The target is an Imm33-like domain-containing protein from Hymenobacter, or possibly one domain of that protein. The binding site spans several strands and neighbouring loops and takes in part of a helix, presenting aromatic, aliphatic and charged side chains. The binder is a 120-residue nanobody.

Target sequence: MAGFESFVEAQQQVCAAFDVEWKPFGFDAIVGVSRNLGQVPPTHGLRLVSEQDGVEWFLWSGEYTDADDFFEPVHASHLIERAPKVIRYLALSSGFRFLIDDAGYEDVWFDEALLLP

Starting nanobody sequence: EVQLVESGGGLVQAGGSLRLSCAASGFSFEDYNGYWYRQAPGKEREWVAAIKSDGSTKYADSVKGRFTISRDNSKNTVYLQMNSLKPEDTAVYYCNVWNLEGLFGTTDYWGQGTQVTVSS

Here is the predicted structure of the unmutated complex.
Amino acid sequence: MAGFESFVEAQQQVCAAFDVEWKPFGFDAIVGVSRNLGQVPPTHGLRLVSEQDGVEWFLWSGEYTDADDFFEPVHASHLIERAPKVIRYLALSSGFRFLIDDAGYEDVWFDEALLLP
Amino acid sequence: EVQLVESGGGLVQAGGSLRLSCAASGFSFEDYNGYWYRQAPGKEREWVAAIKSDGSTKYADSVKGRFTISRDNSKNTVYLQMNSLKPEDTAVYYCNVWNLEGLFGTTDYWGQGTQVTVSS
């Protein structure tokens, strides 16, 4: 059963694994997503520092392009349908990134470059 | 022209060994991570092993202790040494490389696959 508390537990487990203090990342939060998110492997995510209540998480599948509309803002609740496997990472702090696929591969790491303005 | 070409597959008895190679041409492999996947008939593709550009490795639980991924950047090649082979290792093995340098990374490349058949 994938209720709200199930996702919170997964977020807490991921934060504990990387020694990050868990802070809730709620479903009302806005994330940037590619149109094809969840449709092709792999799925990437990274969390930037937000300057003024801006979007921090950017999530995409497959190849990135630098098109101005590559990312669209959506509520994180949309991820329940589109890409539920990414939700567990969203409570990680700025600077974290991940790469996962649909065949069992997972990598999560910290990238200091993401903390630069 | 960019290519990845797998080789080294074949028929082998259970308990035997094979070494797969994935040779890249048309680009420098140095900044790429290398990955091996496999797909058996009627099954979904599964990840087998990864080697990052810094040399660190990861393995799927089903192959830990039996398979070893390695790389030789001077030859633009990723290897998979497969020991103690079992019939359930029978699959087409695919090489994948991905450059994750920079903020959003770049492109990946896939090989065409090489067949491994393990008979009992």
């Amino acid at each position: 059963m994938a209720g709200f508390e199930s996702f919170v537990e997964a977020q807490q487990q991921v934060c504990a694994a990387f020694d990050v203090e868990w802070k809730p990342f709620g479903f009302d939060a806005i994330v940037g997503v590619s149109r094809n998110l969840g449709q092709v492997p792999p799925t990437h995510g990274l969390r930037l520092v937000s300057e003024q209540d801006g979007v921090e998480w950017f999530l995409w599948s497959g190849e990135y392009t630098d098109a101005d509309d590559f990312f669209e803002p959506v509520h994180a609740s949309h991820l329940i349908e589109r890409a539920p496997k990414v939700i567990r990472y969203l409570a990680l702090s700025s600077g974290f990134r991940f790469l996962i696929d649909d065949a069992g591969y997972e990598d999560v790491w910290f990238d200091e470059a993401l903390l630069l303005p | 022209e960019v290519q990845l070409v797998e080789s080294g597959g074949g028929l082998v008895q259970a308990g035997g060994s094979l070494r797969l190679s994935c040779a890249a041409s048309g680009f420098s492999f140095e900044d790429y991570n290398g990955y091996w996947y496999r797909q058996a008939p009627g099954k979904e593709r599964e990840w087998v092993a990864a080697i990052k550009s810094d040399g660190s490795t990861k393995y799927a639980d089903s192959v830990k202790g039996r398979f070893t991924i390695s790389r030789d950047n001077s030859k633009n090649t990723v290897y998979l040494q497969m020991n103690s082979l079992k019939p359930e290792d029978t699959a087409v093995y695919y090489c994948n490389v991905w450059n994750l340098e920079g903020l959003f990374g770049t492109t990946d490349y896939w090989g065409q696959g090489t067949q491994v058949t393990v008979s009992s």

Residues are numbered sequentially along each chain, not by an antibody scheme. Every structure, and every gain, loss or lack of change, is computed rather than measured. Each variant is made from, and compared with, the best design so far, called the parent sequence.

## Variant 1

What does F104I, a replacement in the binder's CDR3 loop, do to predicted binding?

Result: The variant is far less likely to bind, by the model. The binder's Phe104 nestles among target Leu46, Trp60, Tyr64 and Phe71, whereas with isoleucine the nanobody cannot be placed reliably. This largely aromatic pocket probably needs a flat ring, which a branched hydrophobic side chain cannot imitate.

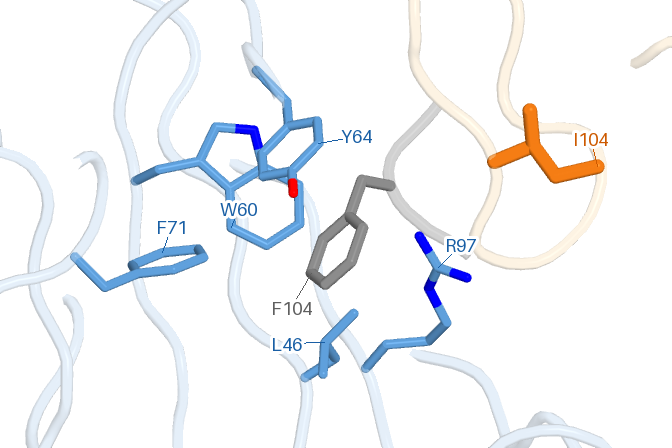
F104I laid onto the parent's pose near target Leu46, Trp60, Tyr64 and Phe71, with the old side chain gray, the new one orange and target residues blue. Here and below, any dashes link polar atoms that lie close in one sampled model; a bond that most other predictions lack is treated as absent in the text.

## Variant 2

How does L100Y, also in CDR3, compare with the parent sequence?

Result: It is a better predicted binder and becomes the parent sequence. Leucine rests against target Leu99, while tyrosine lies against target His44, Arg97 and Trp109 and hydrogen-bonds to His44. Meanwhile, binder Trp98 moves from target Pro42 and His44 to Leu99, and binder Gly102 loses its backbone hydrogen bond to Arg97. A ring with a polar tip seems to suit this partly aromatic, partly polar patch.

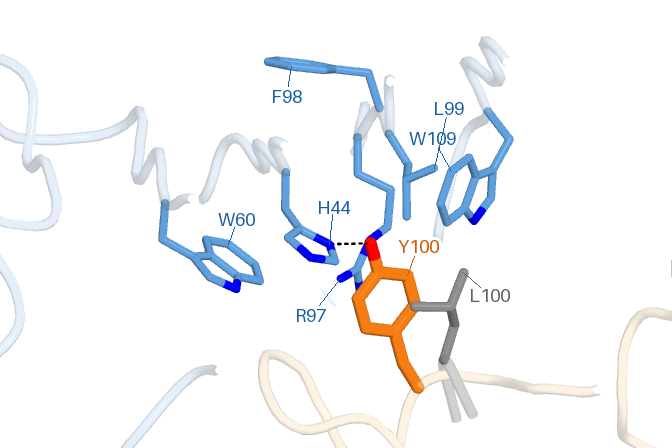
L100Y with target His44, Arg97, Leu99 and Trp109.

## Variant 3

What follows when K58Q exchanges a CDR2 lysine for glutamine?

Result: The replacement is predicted to be very harmful. Binder Lys58 donates a hydrogen bond to the backbone of target Glu106, and the variant has no dependable binding arrangement. Glutamine can also donate hydrogen bonds, so the loss probably lies in lysine's reach or its positive charge beside an acidic stretch.

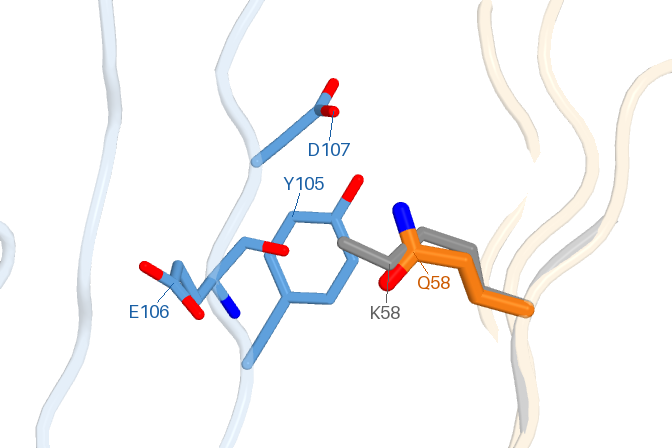
K58Q laid onto the parent's pose beside target Tyr105, Glu106 and Asp107.

## Variant 4

What is the effect of adding a small side chain to CDR3 with G102S?

Result: This variant is a poorer predicted binder. Binder Gly102 only brushes target Arg97, and serine makes no consistent contact, although binder Phe104 now also meets target Phe58. These small shifts explain little. Glycine may permit a loop conformation that serine disfavors.

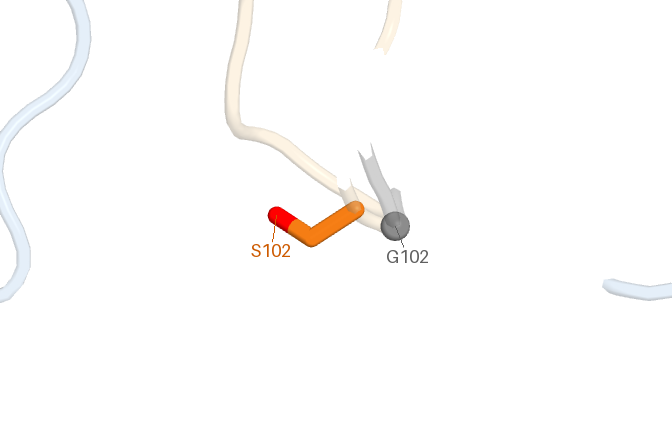
G102S, with no target residue close enough to be drawn.

## Variant 5

How does the larger ring of F104W fare in CDR3?

Result: By the model, the variant is much less likely to bind. Tryptophan keeps phenylalanine's partners and adds target Leu48 and Phe58. However, binder Tyr100 loses its contacts with target His44 and Arg97, hydrogen bond included, and meets Leu99 instead. The extra bulk appears to displace the loop, so a local gain comes at a neighbour's expense.

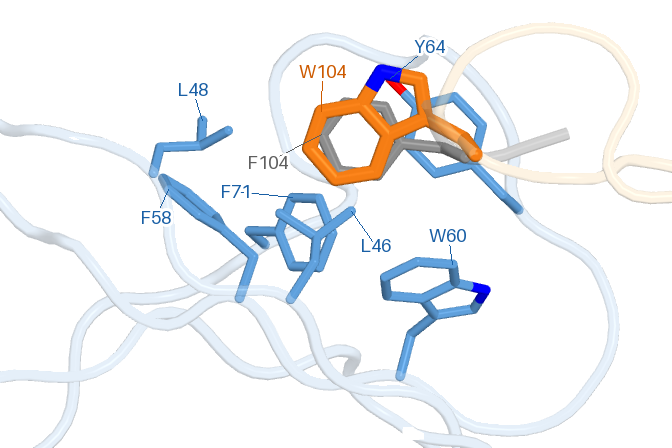
F104W with target Leu46, Leu48, Phe58, Trp60, Tyr64 and Phe71.

## Variant 6

What happens when A50M lengthens a side chain in CDR2?

Result: The variant is a far poorer predicted binder. Both alanine and methionine touch target Tyr105, so the contacts do not account for the drop. One possibility is that methionine crowds a space suited to a methyl group.

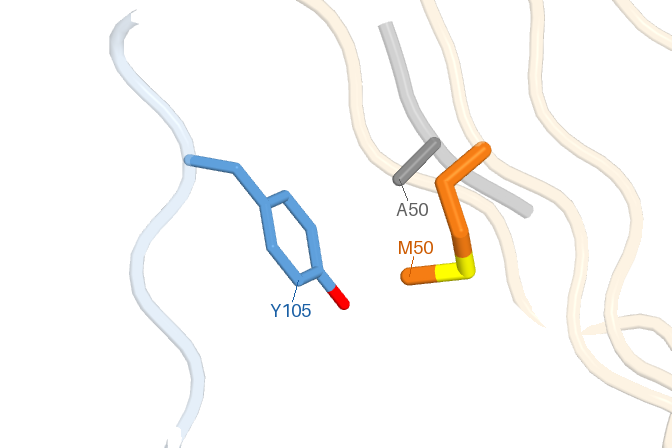
A50M beside target Tyr105.

## Variant 7

What does the model make of L103E, which puts an acid into CDR3?

Result: It predicts the replacement to be strongly harmful. Like leucine, glutamate touches target Leu114 and hydrogen-bonds through its backbone to target Arg97, but binder Tyr100 loses its hydrogen bond to target His44. Holding a carboxylate against a hydrophobic surface probably costs hydration with little in return.

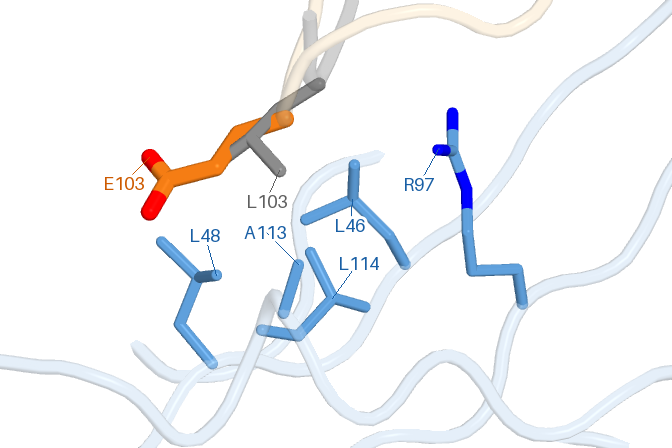
L103E with target Leu46, Leu48, Arg97, Ala113 and Leu114.

## Variant 8

How does Y100V, which swaps the CDR3 tyrosine for valine, perform?

Result: Binding is far less likely, by the model. Tyrosine's hydrogen bond and its packing against target His44, Arg97 and Trp109 give way to a glancing contact with Arg97. Binder Phe104 picks up target Phe58, apparently without compensating. Valine seems too short to span this patch.

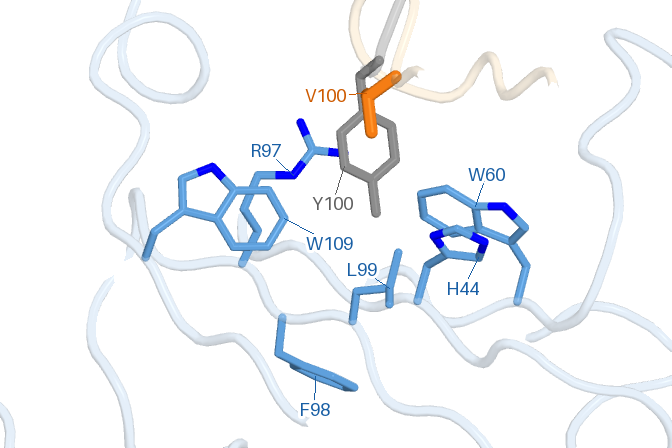
Y100V with target His44, Arg97, Leu99 and Trp109.

## Variant 9

What comes of placing a polar ring in CDR3 with F104H?

Result: The variant is a poorer predicted binder. Histidine leaves phenylalanine's pocket and only grazes target Tyr64 and Asp66. Binder Gly102 regains its backbone hydrogen bond to target Arg97, but binder Tyr100 loses its hydrogen bond to His44 and its contact with Arg97, and binder Trp47 parts from target Ala103. Histidine is probably too polar to settle in the pocket.

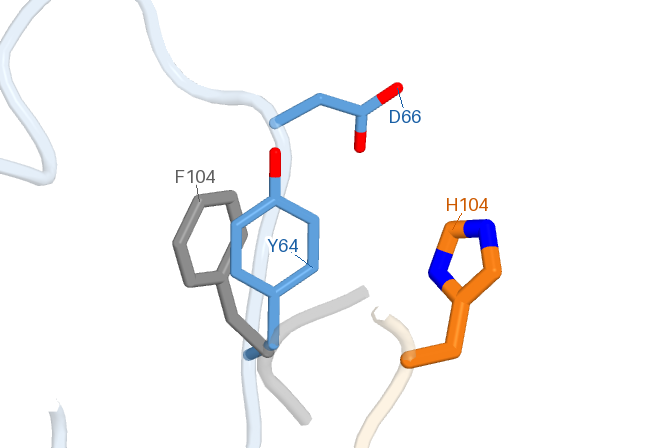
F104H near target Tyr64 and Asp66, with the old binder laid onto the new pose.

## Variant 10

Is Y100D, with aspartate in place of the CDR3 tyrosine, helpful, harmless or harmful?

Result: It is predicted to be highly harmful. Aspartate gives up tyrosine's contacts with target His44 and Trp109 and only skims Arg97, despite their opposite charges. Binder Trp98 returns to His44, while binder Trp47 loses contact with target Ala103. As with valine, a short side chain appears to leave the patch uncovered.

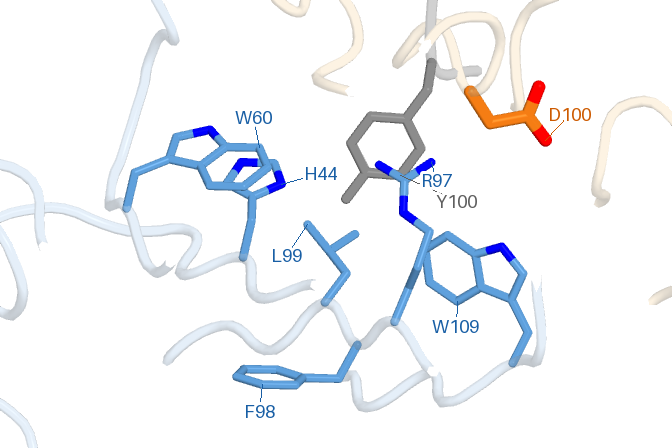
Y100D with target His44, Arg97, Leu99 and Trp109.

## Variant 11

How does L103F, trading a CDR3 leucine for phenylalanine, turn out?

Result: The model finds this variant less likely to bind. Phenylalanine keeps leucine's contact with target Leu114 and its backbone hydrogen bond to Arg97, and also reaches target Leu48 and Ala113. The added contacts do not explain the decline, though a rigid ring may fit less comfortably than leucine.

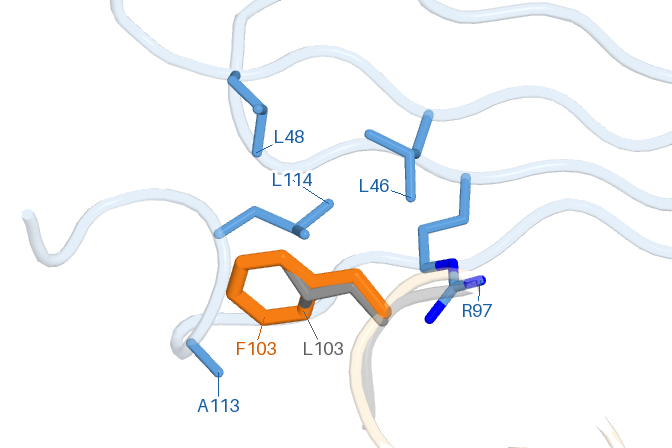
L103F with target Leu48, Arg97, Ala113 and Leu114.

## Variant 12

What does asparagine do in CDR2, in the replacement K58N?

Result: It makes a poorer predicted binder. Lysine's hydrogen bond to the backbone of target Glu106 disappears, and asparagine finds no lasting partner. Both neutral amides lose out here, which suggests a need for a long, positively charged side chain.

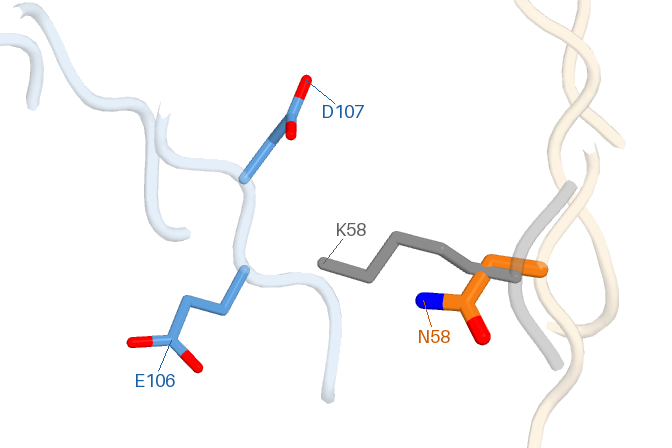
K58N beside target Glu106 and Asp107.

## Variant 13

Where does L103Y, with a hydroxyl-bearing ring in CDR3, stand against the parent sequence?

Result: The replacement is predicted to be harmful. Tyrosine preserves leucine's interactions with target Arg97 and Leu114, touches Leu48 and hydrogen-bonds to the backbone of Ala113. Binder Phe104 gains target Phe58, while binder Trp47 loses target Ala103. The contacts give no clear cause, but with both rings falling short, leucine's size and shape seem the better match.

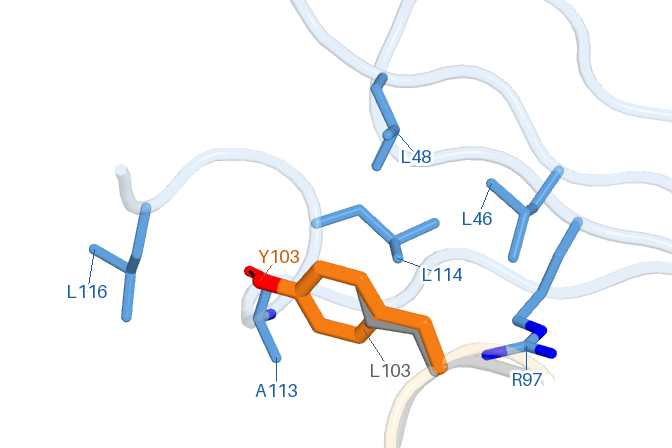
L103Y with target Leu48, Arg97, Ala113 and Leu114.

## Variant 14

What happens when F104L puts leucine in place of the CDR3 phenylalanine?

Result: The variant is a much poorer predicted binder. Leucine still meets target Leu46, Trp60 and Tyr64 but misses Phe71. As with F104W, binder Tyr100 trades target His44 and Arg97 for Leu99. This suggests that the fit at binder position 104 helps set the position of the surrounding loop.

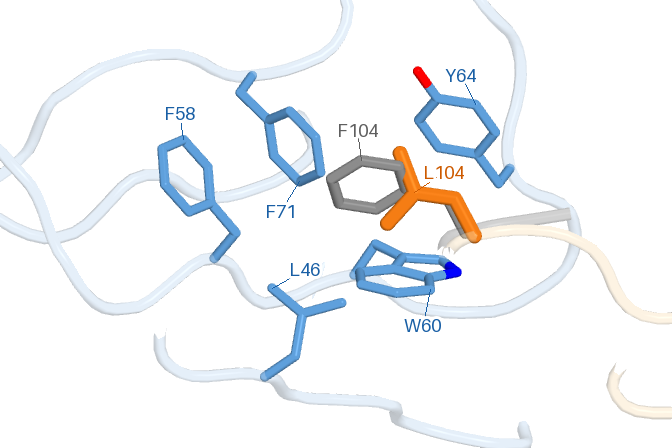
F104L with target Leu46, Trp60, Tyr64 and Phe71.

## Variant 15

What is predicted for F104D, with aspartate at that CDR3 position?

Result: The nanobody becomes far less likely to bind, by the model, and no trustworthy complex emerges. Phenylalanine fills the space between target Leu46, Trp60, Tyr64 and Phe71. A short, charged side chain would presumably leave much of it empty and be costly to bury.

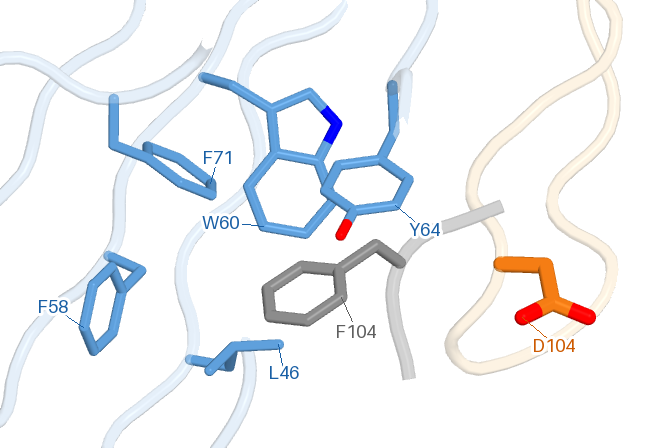
F104D with target Leu46, Trp60, Tyr64 and Phe71.

## Variant 16

How does Y35N, which puts a small amide in place of a CDR1 ring, fare?

Result: The replacement is predicted to be helpful, and the variant becomes the parent sequence. Binder Tyr35 lies against target Tyr105, whereas asparagine makes only light contact with it. No new interaction explains the gain. The smaller side chain may ease crowding around the target's ring, which would also fit the outcome of A50M.

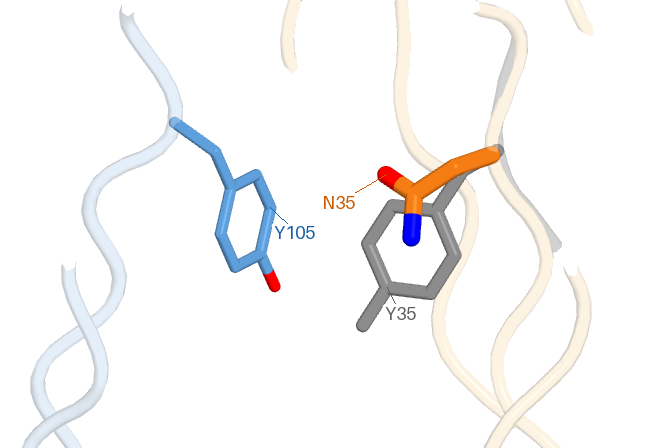
Y35N beside target Tyr105.

## Variant 17

What is the effect of K52T, which replaces a CDR2 lysine with threonine?

Result: This variant is a far poorer predicted binder. Binder Lys52 lies against target Asp107 and forms a salt bridge with it, while threonine keeps no stable contact. Binder Tyr100 also loses its packing against target His44. Threonine probably lacks both the length and the charge that this acidic spot calls for.

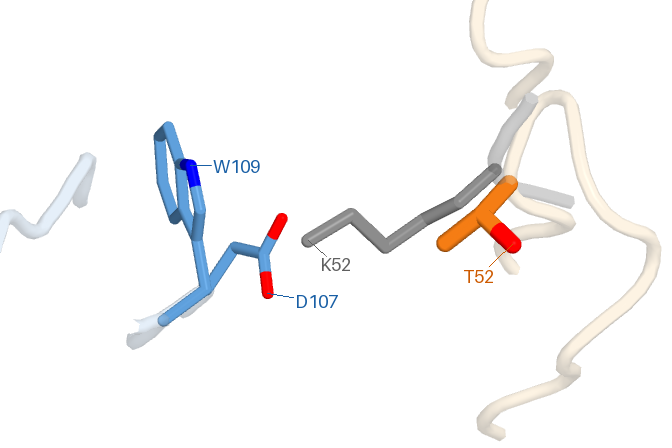
K52T with target Asp107 and Trp109.

## Variant 18

What follows when G105H gives a CDR3 glycine an imidazole ring?

Result: The variant is more likely to bind, by the model, and is carried forward as the parent sequence. Glycine hardly reaches target Tyr64, but histidine rests against it and hydrogen-bonds to target Asp66. Binder Ala50 loses contact with target Tyr105. A polar ring seems well suited to a loop offering both an aromatic face and a carboxylate.

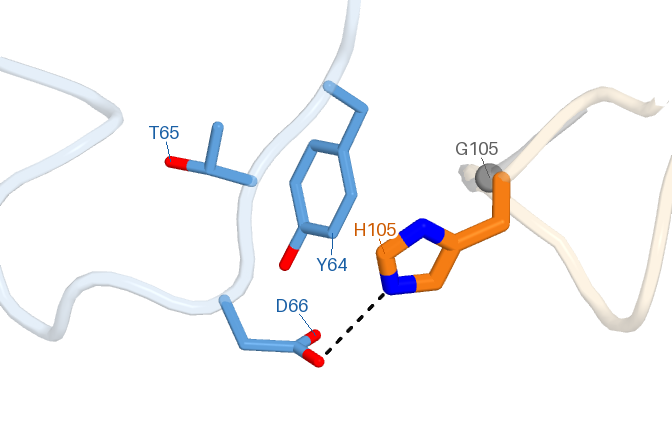
G105H with target Tyr64, Thr65 and Asp66.

## Variant 19

How does Y100D fare in CDR3 now that the parent sequence carries Y35N/G105H?

Result: It is predicted to be harmful, though less severely than before. Aspartate now forms a salt bridge with target Arg97, but sits near the like-charged target Asp111 and lacks tyrosine's contacts with His44 and Trp109. Binder Lys58 gains a salt bridge with target Glu106, and binder Trp98 touches target Trp109 and hydrogen-bonds to target Tyr105, while binder His105 loses its bond to target Asp66. The new interactions apparently cannot make up for the missing ring.

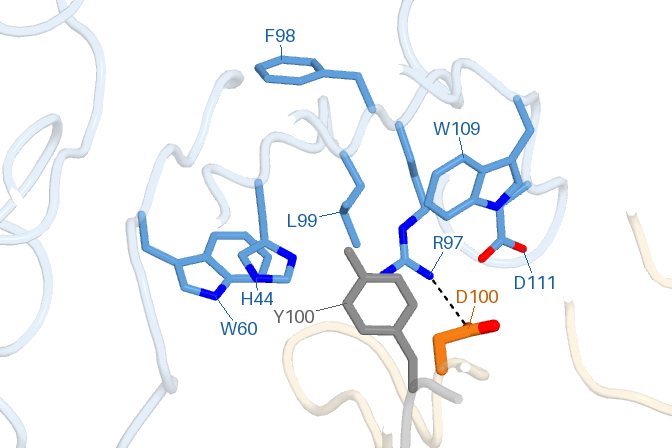
Y100D with target His44, Arg97, Trp109 and Asp111.

## The overall best design

The best design carries Y35N/L100Y/G105H. It is a far better predicted binder than the starting nanobody, and its interface is modelled with confidence.

Final sequence: EVQLVESGGGLVQAGGSLRLSCAASGFSFEDYNGNWYRQAPGKEREWVAAIKSDGSTKYADSVKGRFTISRDNSKNTVYLQMNSLKPEDTAVYYCNVWNYEGLFHTTDYWGQGTQVTVSS

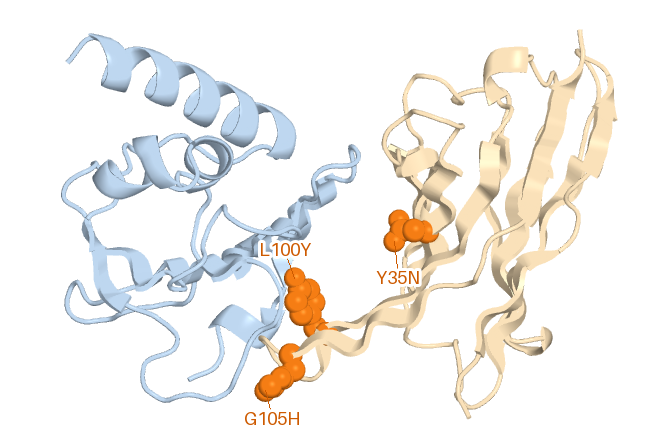
The final complex, with the target pale blue, the binder pale orange and side chains that differ from the start shown as orange spheres.

## What this target wants

The predictions favor a closely fitted CDR3. Binder position 104 needs phenylalanine in the pocket of target Leu46, Trp60, Tyr64 and Phe71, where every alternative tried does worse. Position 100 favors tyrosine across target His44, Arg97 and Trp109, and position 103 favors leucine against target Leu114. Glycine is preferred to serine at 102, while histidine at 105 engages target Tyr64 and Asp66.

Outside CDR3, the predictions favor binder Lys52 and Lys58 facing target Glu106 and Asp107, and compact residues, binder Asn35 and Ala50, near target Tyr105. In the framework, binder Tyr37 hydrogen-bonds to target Asp101 and binder Trp47 pairs backbone to backbone with target Ala103, though neither is varied here.

The changes to avoid, by the model, are acids at binder positions 100, 103 and 104, extra bulk at 50, 103 and 104, and neutral replacements for either lysine. Side chains that match the local shape and charge do better in these predictions than those that merely add contacts.